Q: The target is a CBM-cenC domain-containing protein from an unclassified Flavobacterium: MVLVFSGGIQAQKNIVLNGGFDNNTDFWRGDAATLSPYNKKSGANSGMIVQYVGAEWKGIDQIINLPKNTAAIEFSVWIKAEAIEVQAEAYNTGLMNVELLTAGEQNIRYESVANVTGTTEWVLYKKVVRLPEEAKKIRILLALGKTNGTLFFDDVKAIAMTLEQYNKAMEAAAVKQ

The starting design is a 63-residue minibinder: EIYLNKEDEKKLEALMKKIREDGGIIEDVDEAYYHDKNGEDRRALVVNYKKGDEKKEAILRVK

The two are predicted to dock like this:
Amino acid sequence: MVLVFSGGIQAQKNIVLNGGFDNNTDFWRGDAATLSPYNKKSGANSGMIVQYVGAEWKGIDQIINLPKNTAAIEFSVWIKAEAIEVQAEAYNTGLMNVELLTAGEQNIRYESVANVTGTTEWVLYKKVVRLPEEAKKIRILLALGKTNGTLFFDDVKAIAMTLEQYNKAMEAAAVKQ
Amino acid sequence: EIYLNKEDEKKLEALMKKIREDGGIIEDVDEAYYHDKNGEDRRALVVNYKKGDEKKEAILRVK
């Protein structure tokens, strides 16, 4: 069967699978995350990573193939922190990072979407990333990056944009009237 | 355009029927490719729907 829906083939779409963590951690790799029914931004649960001692890297990831003609991505996540320790290295935090990858899964670069320490309420973190032509995959990482504490995350999204969509979004943001 | 074999077509039809019977309004269906735990490329369909004022998704693994 061929499914055809009215709508642009290149409409802005969230490419993260199970970013809401409502029932499970399916589609995420690693065993670091559990569900929290008591701390959540939306739905039934949030994702939670906790580490009391050791300050090791403890995280999950998702590797996603980019849709054809993806020129940019808007990443977003709701994060709440509880007692995340400050470390000597500023990047050793509760975090959401994105790794841009070639088709052969070679690293192009990392992009930081969120770095959090201490205790916070739910905060929305957003970042628009313009992609190099060689980027064909992304790896989304959620972790306690060599620190201790509790990281909650919910509604992880990655909205893929064509070049035209990106240009329109940037133009709209820049308009002054 | 999304290609499905007959088995996956029936699964999608059953899922969409269940969503509608539960009061959901289907907004679109997207195709996604992801890596499974073994590093293999896999395909899924994402059914985006609305129930009351909430946006929801249901994800169906397909071949």
């Amino acid at each position: 069967m061929v499914l055809v829906f009215s709508g642009g083939i290149q409409a802005q779409k969230n490419i993260v699978l199970n970013g809401g963590f409502d029932n499970n951690t399916d589609f995420w790799r690693g065993d670091a995350a559990t569900l929290s029914p008591y701390n959540k931004k939306s739905g039934a649960n949030s994702g939670m990573i906790v580490q009391y001692v050791g300050a090791e890297w403890k995280g999950i990831d998702q590797i996603i193939n980019l849709p054809k003609n993806t020129a940019a991505i808007e990443f977003s996540v709701w994060i709440k922190a509880e007692a995340i320790e400050v470390q000597a290295e500023a990047y050793n935090t509760g975090l959401m990072n994105v790794e841009l990858l070639t088709a052969g899964e070679q690293n192009i670069r990392y992009e930081s979407v969120a770095n959090v320490t201490g205790t916070t309420e739910w905060v929305l973190y957003k970042k628009v990333v313009r992609l190099p032509e060689e980027a064909k995959k992304i790896r989304i990482l959620l972790a306690l990056g060599k620190t201790n504490g509790t990281l909650f995350f919910d509604d992880v999204k990655a909205i893929a944009m064509t070049l035209e969509q990106y240009n329109k979004a940037m133009e709209a943001a820049a308009v002054k009237q | 355009e999304i290609y499905l074999n007959k088995e996956d077509e029936k699964k999608l039809e059953a899922l969409m029927k269940k969503i509608r019977e539960d009061g959901g309004i289907i907004e679109d269906v997207d195709e996604a490719y992801y890596h499974d735990k073994n590093g293999e490329d896999r395909r899924a369909l994402v059914v985006n729907y609305k129930k009351g004022d909430e946006k929801k998704e249901a994800i169906l693994r397909v071949k």

How does it sit?

A: All structures and binding effects here are predictions, with no binder made or tested. The binder's first strand pairs with the target's N-terminal strand, I2 with target L3 and L4 with target M1. On its second strand, Y33 and H35 make backbone hydrogen bonds to target N65 and I63. Binder Y34 and I59 cover target L17 and F27, while binder D30 and R61 form salt bridges with target K13 and D26.

Q: What do the replacements E13Q and Y33W do in the first round?

A: Predicted affinity is about the same. Helix residue E13 only grazes target M1, and glutamine makes no steady contact. W33 keeps tyrosine's backbone bond and packing with target N65, so the larger ring seems to add little. The start remains the working design.

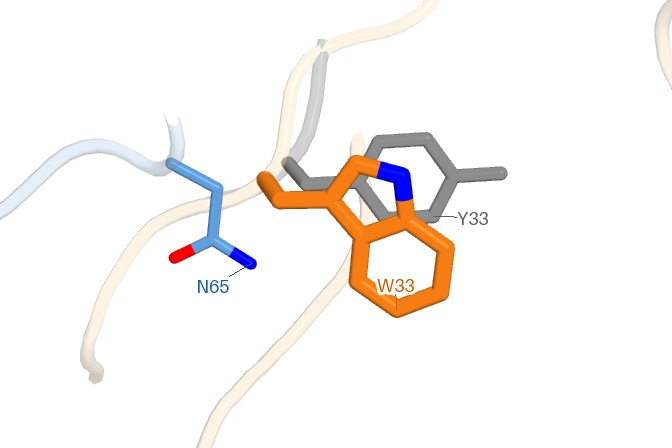
Y33W beside target N65, with the old side chain gray, the new one orange and target residues blue. Here and below, any dashes link polar atoms that lie close in one sampled model; the text follows the consensus of the predictions, so the two can differ.

Q: What about L12T, V46F and E57D?

A: Predicted affinity is lower, with no reliable pose. In the working design, helix residue L12 rests on target L3, V46 brushes target L17, and E57 hydrogen-bonds to the backbone of target N18. Aspartate may fall short, or phenylalanine may crowd the site, but the effects cannot be separated.

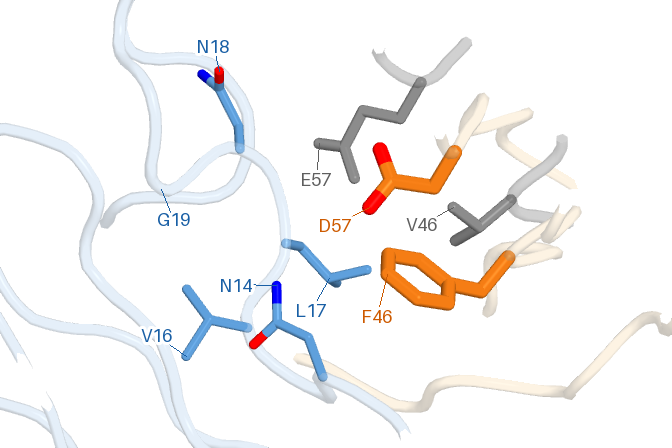
V46F and E57D near target V16, L17 and N18.

Q: And E1M, D28E and I59V?

A: The set is computed to be unfavorable, and its placement is uncertain. E1 ordinarily lies against target V2 and V4, and D28 just reaches target K13. I59, on the fourth strand, covers target L17, N18 and F27, a patch that the smaller valine might fill less well.

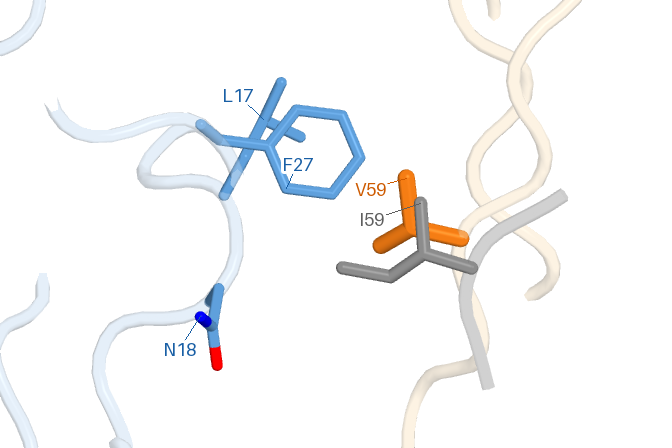
I59V with target L17, N18 and F27.

Q: How do E9H, L12T and V29K fare?

A: Predicted affinity hardly changes, so they are not kept. These positions lose their packing on target M1, L3 and F5, respectively. The binder shifts and I2 loses its backbone bond, while a new salt bridge from binder D41 to target K137 may compensate.

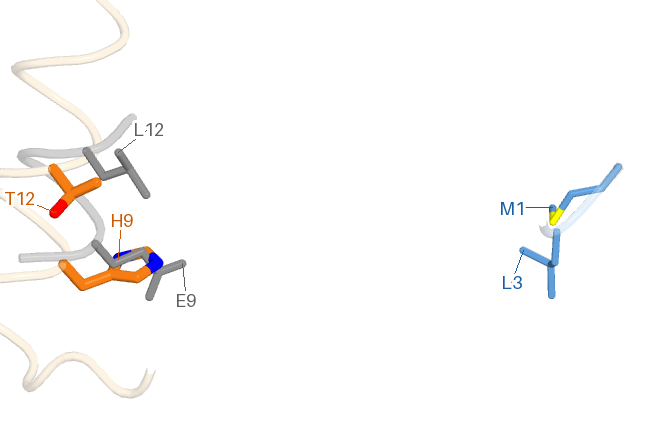
E9H and L12T near target M1 and L3.

Q: What happens with Y3E and E9A?

A: The pair is computed to be neutral and is left behind. On the first strand, E3 packs on target V2, which tyrosine only skims. A9 still meets target M1, suggesting that this contact does not need glutamate's charge.

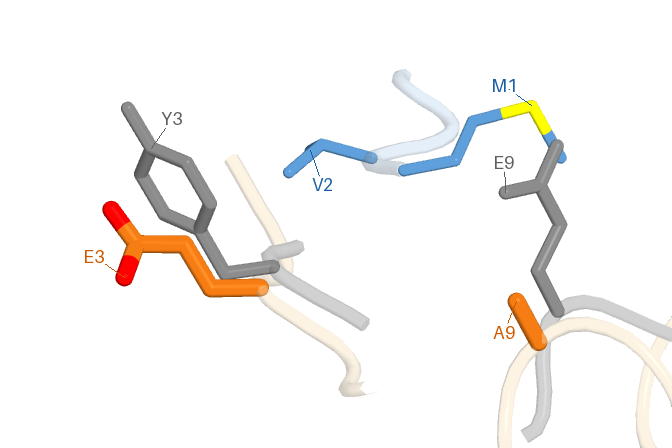
E9A and Y3E beside target M1 and V2.

Q: What comes of E1L, L12D and D28N?

A: Predicted affinity is lower. No dependable pose emerges to show the new contacts with target V2, V4 or K13. Aspartate at 12 would put a charge where leucine meets the nonpolar target L3, a plausible cost that this round does not isolate.

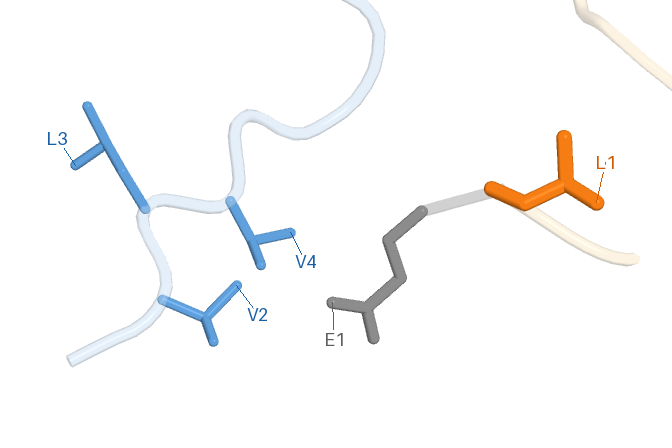
E1L near target V2, L3 and V4.

Q: And K37P with E57G?

A: These are computed to be unfavorable, leaving the pose unresolved. Loop residue K37 lightly touches target W28, R29 and G30, and proline would restrict that loop. Glycine at 57 removes the side chain that bonds to target N18. Either could matter.

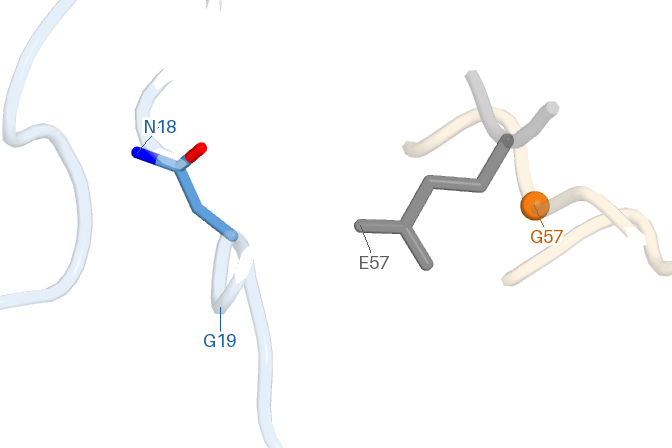
E57G near target N18 and G19.

Q: What about E1Y, Y33H and I59V?

A: Predicted affinity is lower, and the binder has no convincing placement. The replacements alter residues that face target V2 and V4, N65, and the L17 and F27 patch. Both sets containing I59V fare poorly, although both also change E1.

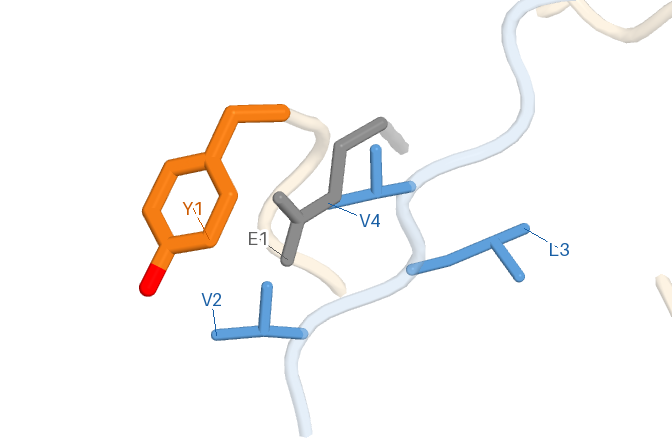
E1Y near target V2, L3 and V4.

Q: How about I2A and Y34S?

A: The combination is computed to be unfavorable, with no trustworthy pose. Alanine could in principle keep I2's backbone bond to target L3, though it favors strands less. Serine removes the ring covering target L17 and F27, which probably costs nonpolar packing.

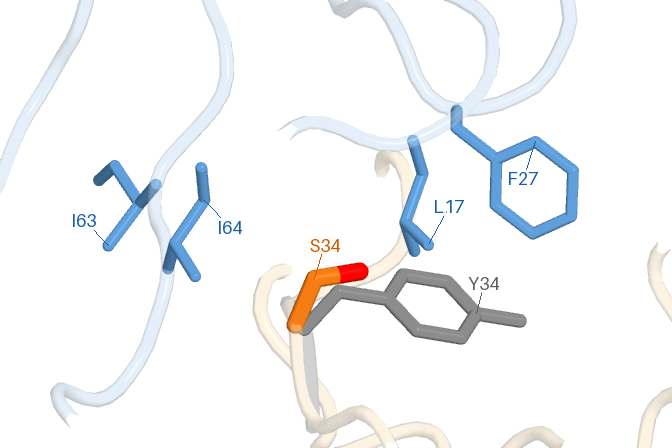
Y34S, laid onto the earlier design's pose, with target L17, F27, I63 and I64.

Q: What do E1Q and R61F do?

A: Predicted affinity is lower, and the pose is in doubt. R61, on the fourth strand, both lies against target F27 and pairs with target D26, and phenylalanine cannot supply that charge. The share due to E1Q, beside target V2 and V4, is unknown.

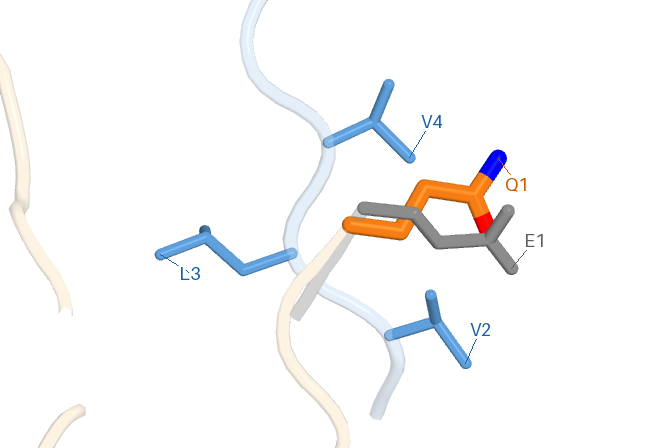
E1Q near target V2, L3 and V4.

Q: And H35N with K37R?

A: Predicted affinity is higher, and both enter the working design. N35 keeps histidine's backbone bond and packing with target I63 and its hydrogen bond to target E105, though it no longer packs on E105. Where lysine only grazes the target loop, R37 bonds to the backbone of W28 and forms a salt bridge with D31, as suits arginine's broad, charged tip. Binder D41 also pairs with target K137, while sitting near the like-charged target E105.

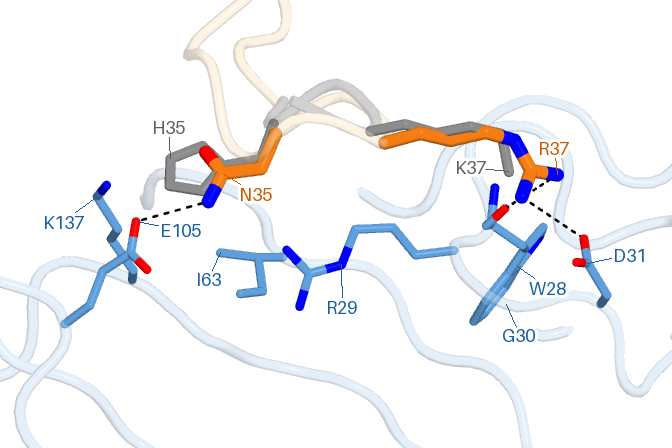
H35N and K37R with target W28, R29, G30, D31, I63, E105 and K137.

Q: What about V29I, Y33F and D41E?

A: They are computed to be strongly favorable, and all are carried forward. I29 still packs on target F5, and F33 retains the contacts with target N65. On the third strand, E41 keeps the salt bridge to target K137, gains a hydrogen bond to N65 and no longer sits close to E105. Glutamate's extra reach may place the charge better, though the credit belongs to the set.

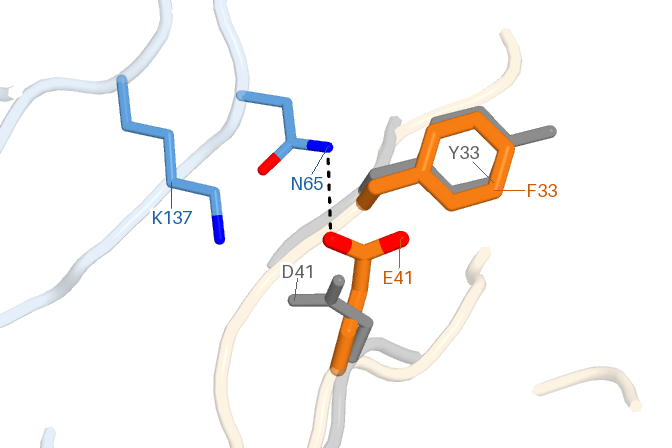
Y33F and D41E beside target N65 and K137.

Q: How do Y3K and R37K compare?

A: Predicted affinity is essentially unchanged, and the working design stays. K3 packs on target V2, as tyrosine now does. K37 gives up arginine's bonds to target W28, G30 and D31, and binder E1 leaves target V4. The contacts do not explain why this costs so little.

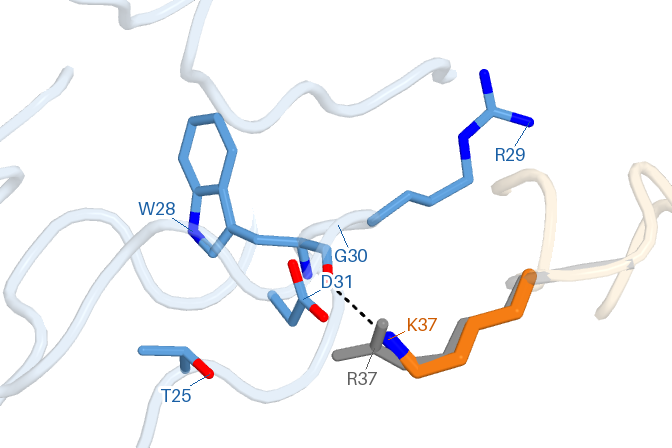
R37K near target T25, W28, R29, G30 and D31.

Q: What follows from E9A, Y34F and E41D?

A: Predicted affinity is much lower. A9 leaves target M1, while F34 still covers target L17 and F27. D41 loses the salt bridge to target K137 and the hydrogen bond to N65. Binder I2 and L4 also lose their backbone bonds, and R61 its salt bridge. Since E9A is tolerated earlier, the shorter acid or the missing tyrosine hydroxyl is the likelier cause.

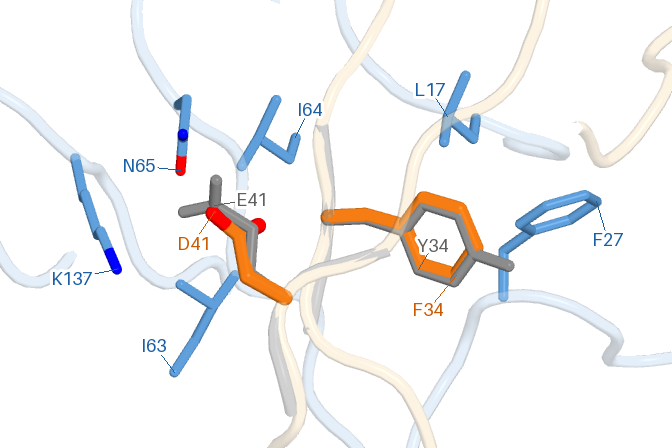
Y34F and E41D with target L17, F27, I63, I64, N65 and K137.

Q: And E41N with R61L?

A: This pair is computed to be unfavorable. N41 still hydrogen-bonds to target N65, and L61 still packs on target F27, but the salt bridges to target K137 and D26 disappear. That suggests charge matters at one or both positions.

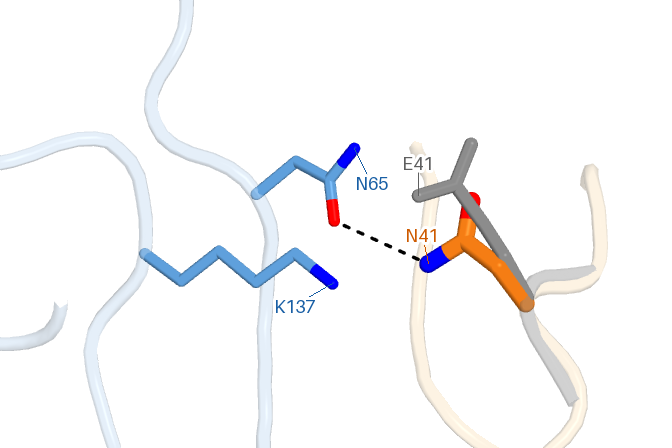
E41N beside target N65 and K137.

Q: What do L4Y and R37H do?

A: Predicted affinity is lower. Y4 loses leucine's backbone bond to target M1 and its packing on target L3, and binder I2 comes unpaired too. H37 only brushes target R29, without arginine's bonds to that loop. Because the lysine variant loses those bonds at little cost, the disturbed strand pairing may matter more.

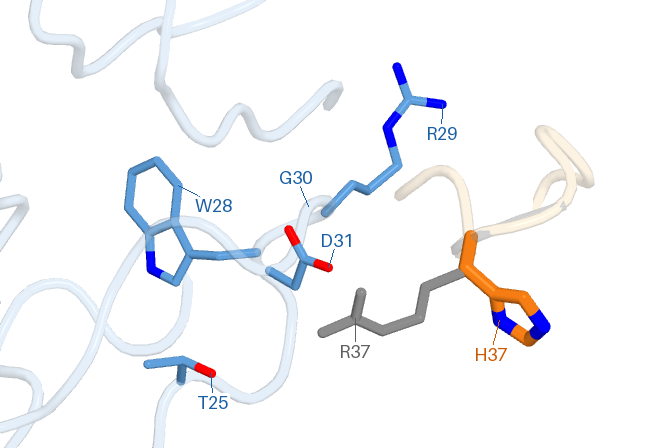
R37H near target T25, W28, R29, G30 and D31.

Q: What about L12Y and G39D?

A: Predicted affinity is higher, and both join the working design. Leucine at 12 now makes only slight contact with target L3, whereas tyrosine's larger ring spans target M1 and L3. Binder L4 also gains packing on M1. On the third strand, D39 forms a salt bridge with target R29, which glycine merely grazes, although it lies near the like-charged target E105. Either replacement could supply the gain.

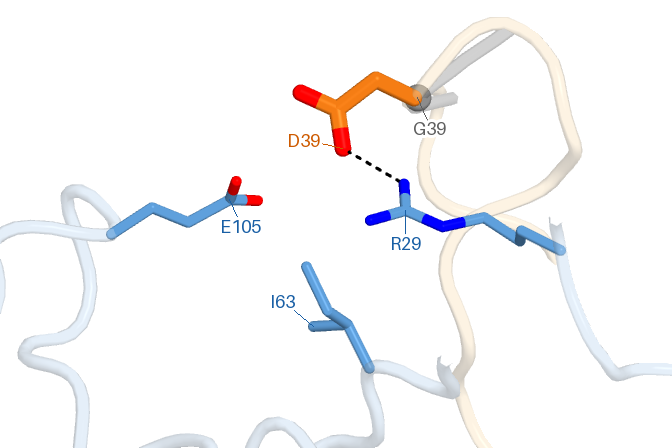
G39D with target R29, I63 and E105.

Q: Which design comes out best overall?

A: The one carrying L12Y, V29I, Y33F, H35N, K37R, G39D and D41E, with a confidently modelled interface and much higher predicted affinity than the start: EIYLNKEDEKKYEALMKKIREDGGIIEDIDEAFYNDRNDEERRALVVNYKKGDEKKEAILRVK

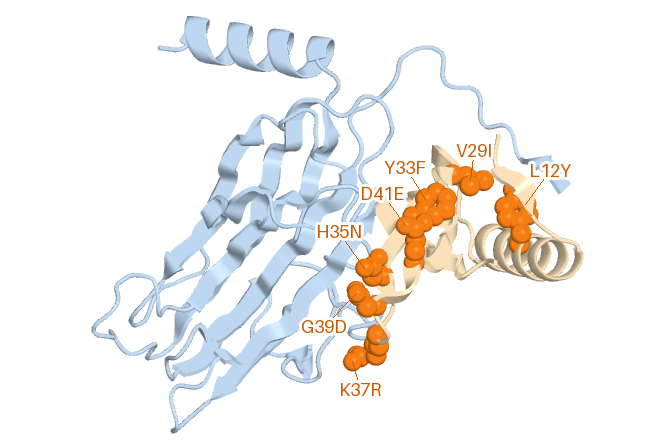
The whole final complex, target pale blue and binder pale orange, with side chains that differ from the start as orange spheres.

Q: What does this target want from a binder?

A: The predictions favor backbone pairing at two sites: binder positions 2 and 4 with target L3 and M1, and binder 33 and 35 with target N65 and I63. They favor nonpolar cover alongside, with binder L4 and Y12 on target M1 and L3, I29 on target F5, and Y34 and I59 on target L17 and F27. Position 33 accepts several aromatic rings.

Among polar contacts, they favor binder E41 reaching target K137 and N65, R61 and D39 pairing with target D26 and R29, and E57 and N35 bonding to target N18 and E105. Binder D28 and D30 meet target K13. Arginine at 37 suits target D31, though a lysine variant does about as well.

The predictions argue against shortening or neutralizing E41, removing R61's charge, shrinking Y34, E57 or I59, and putting tyrosine at 4. Every set that replaces E1 also fares poorly. Each round changes several residues together, so these preferences for individual positions remain inferences.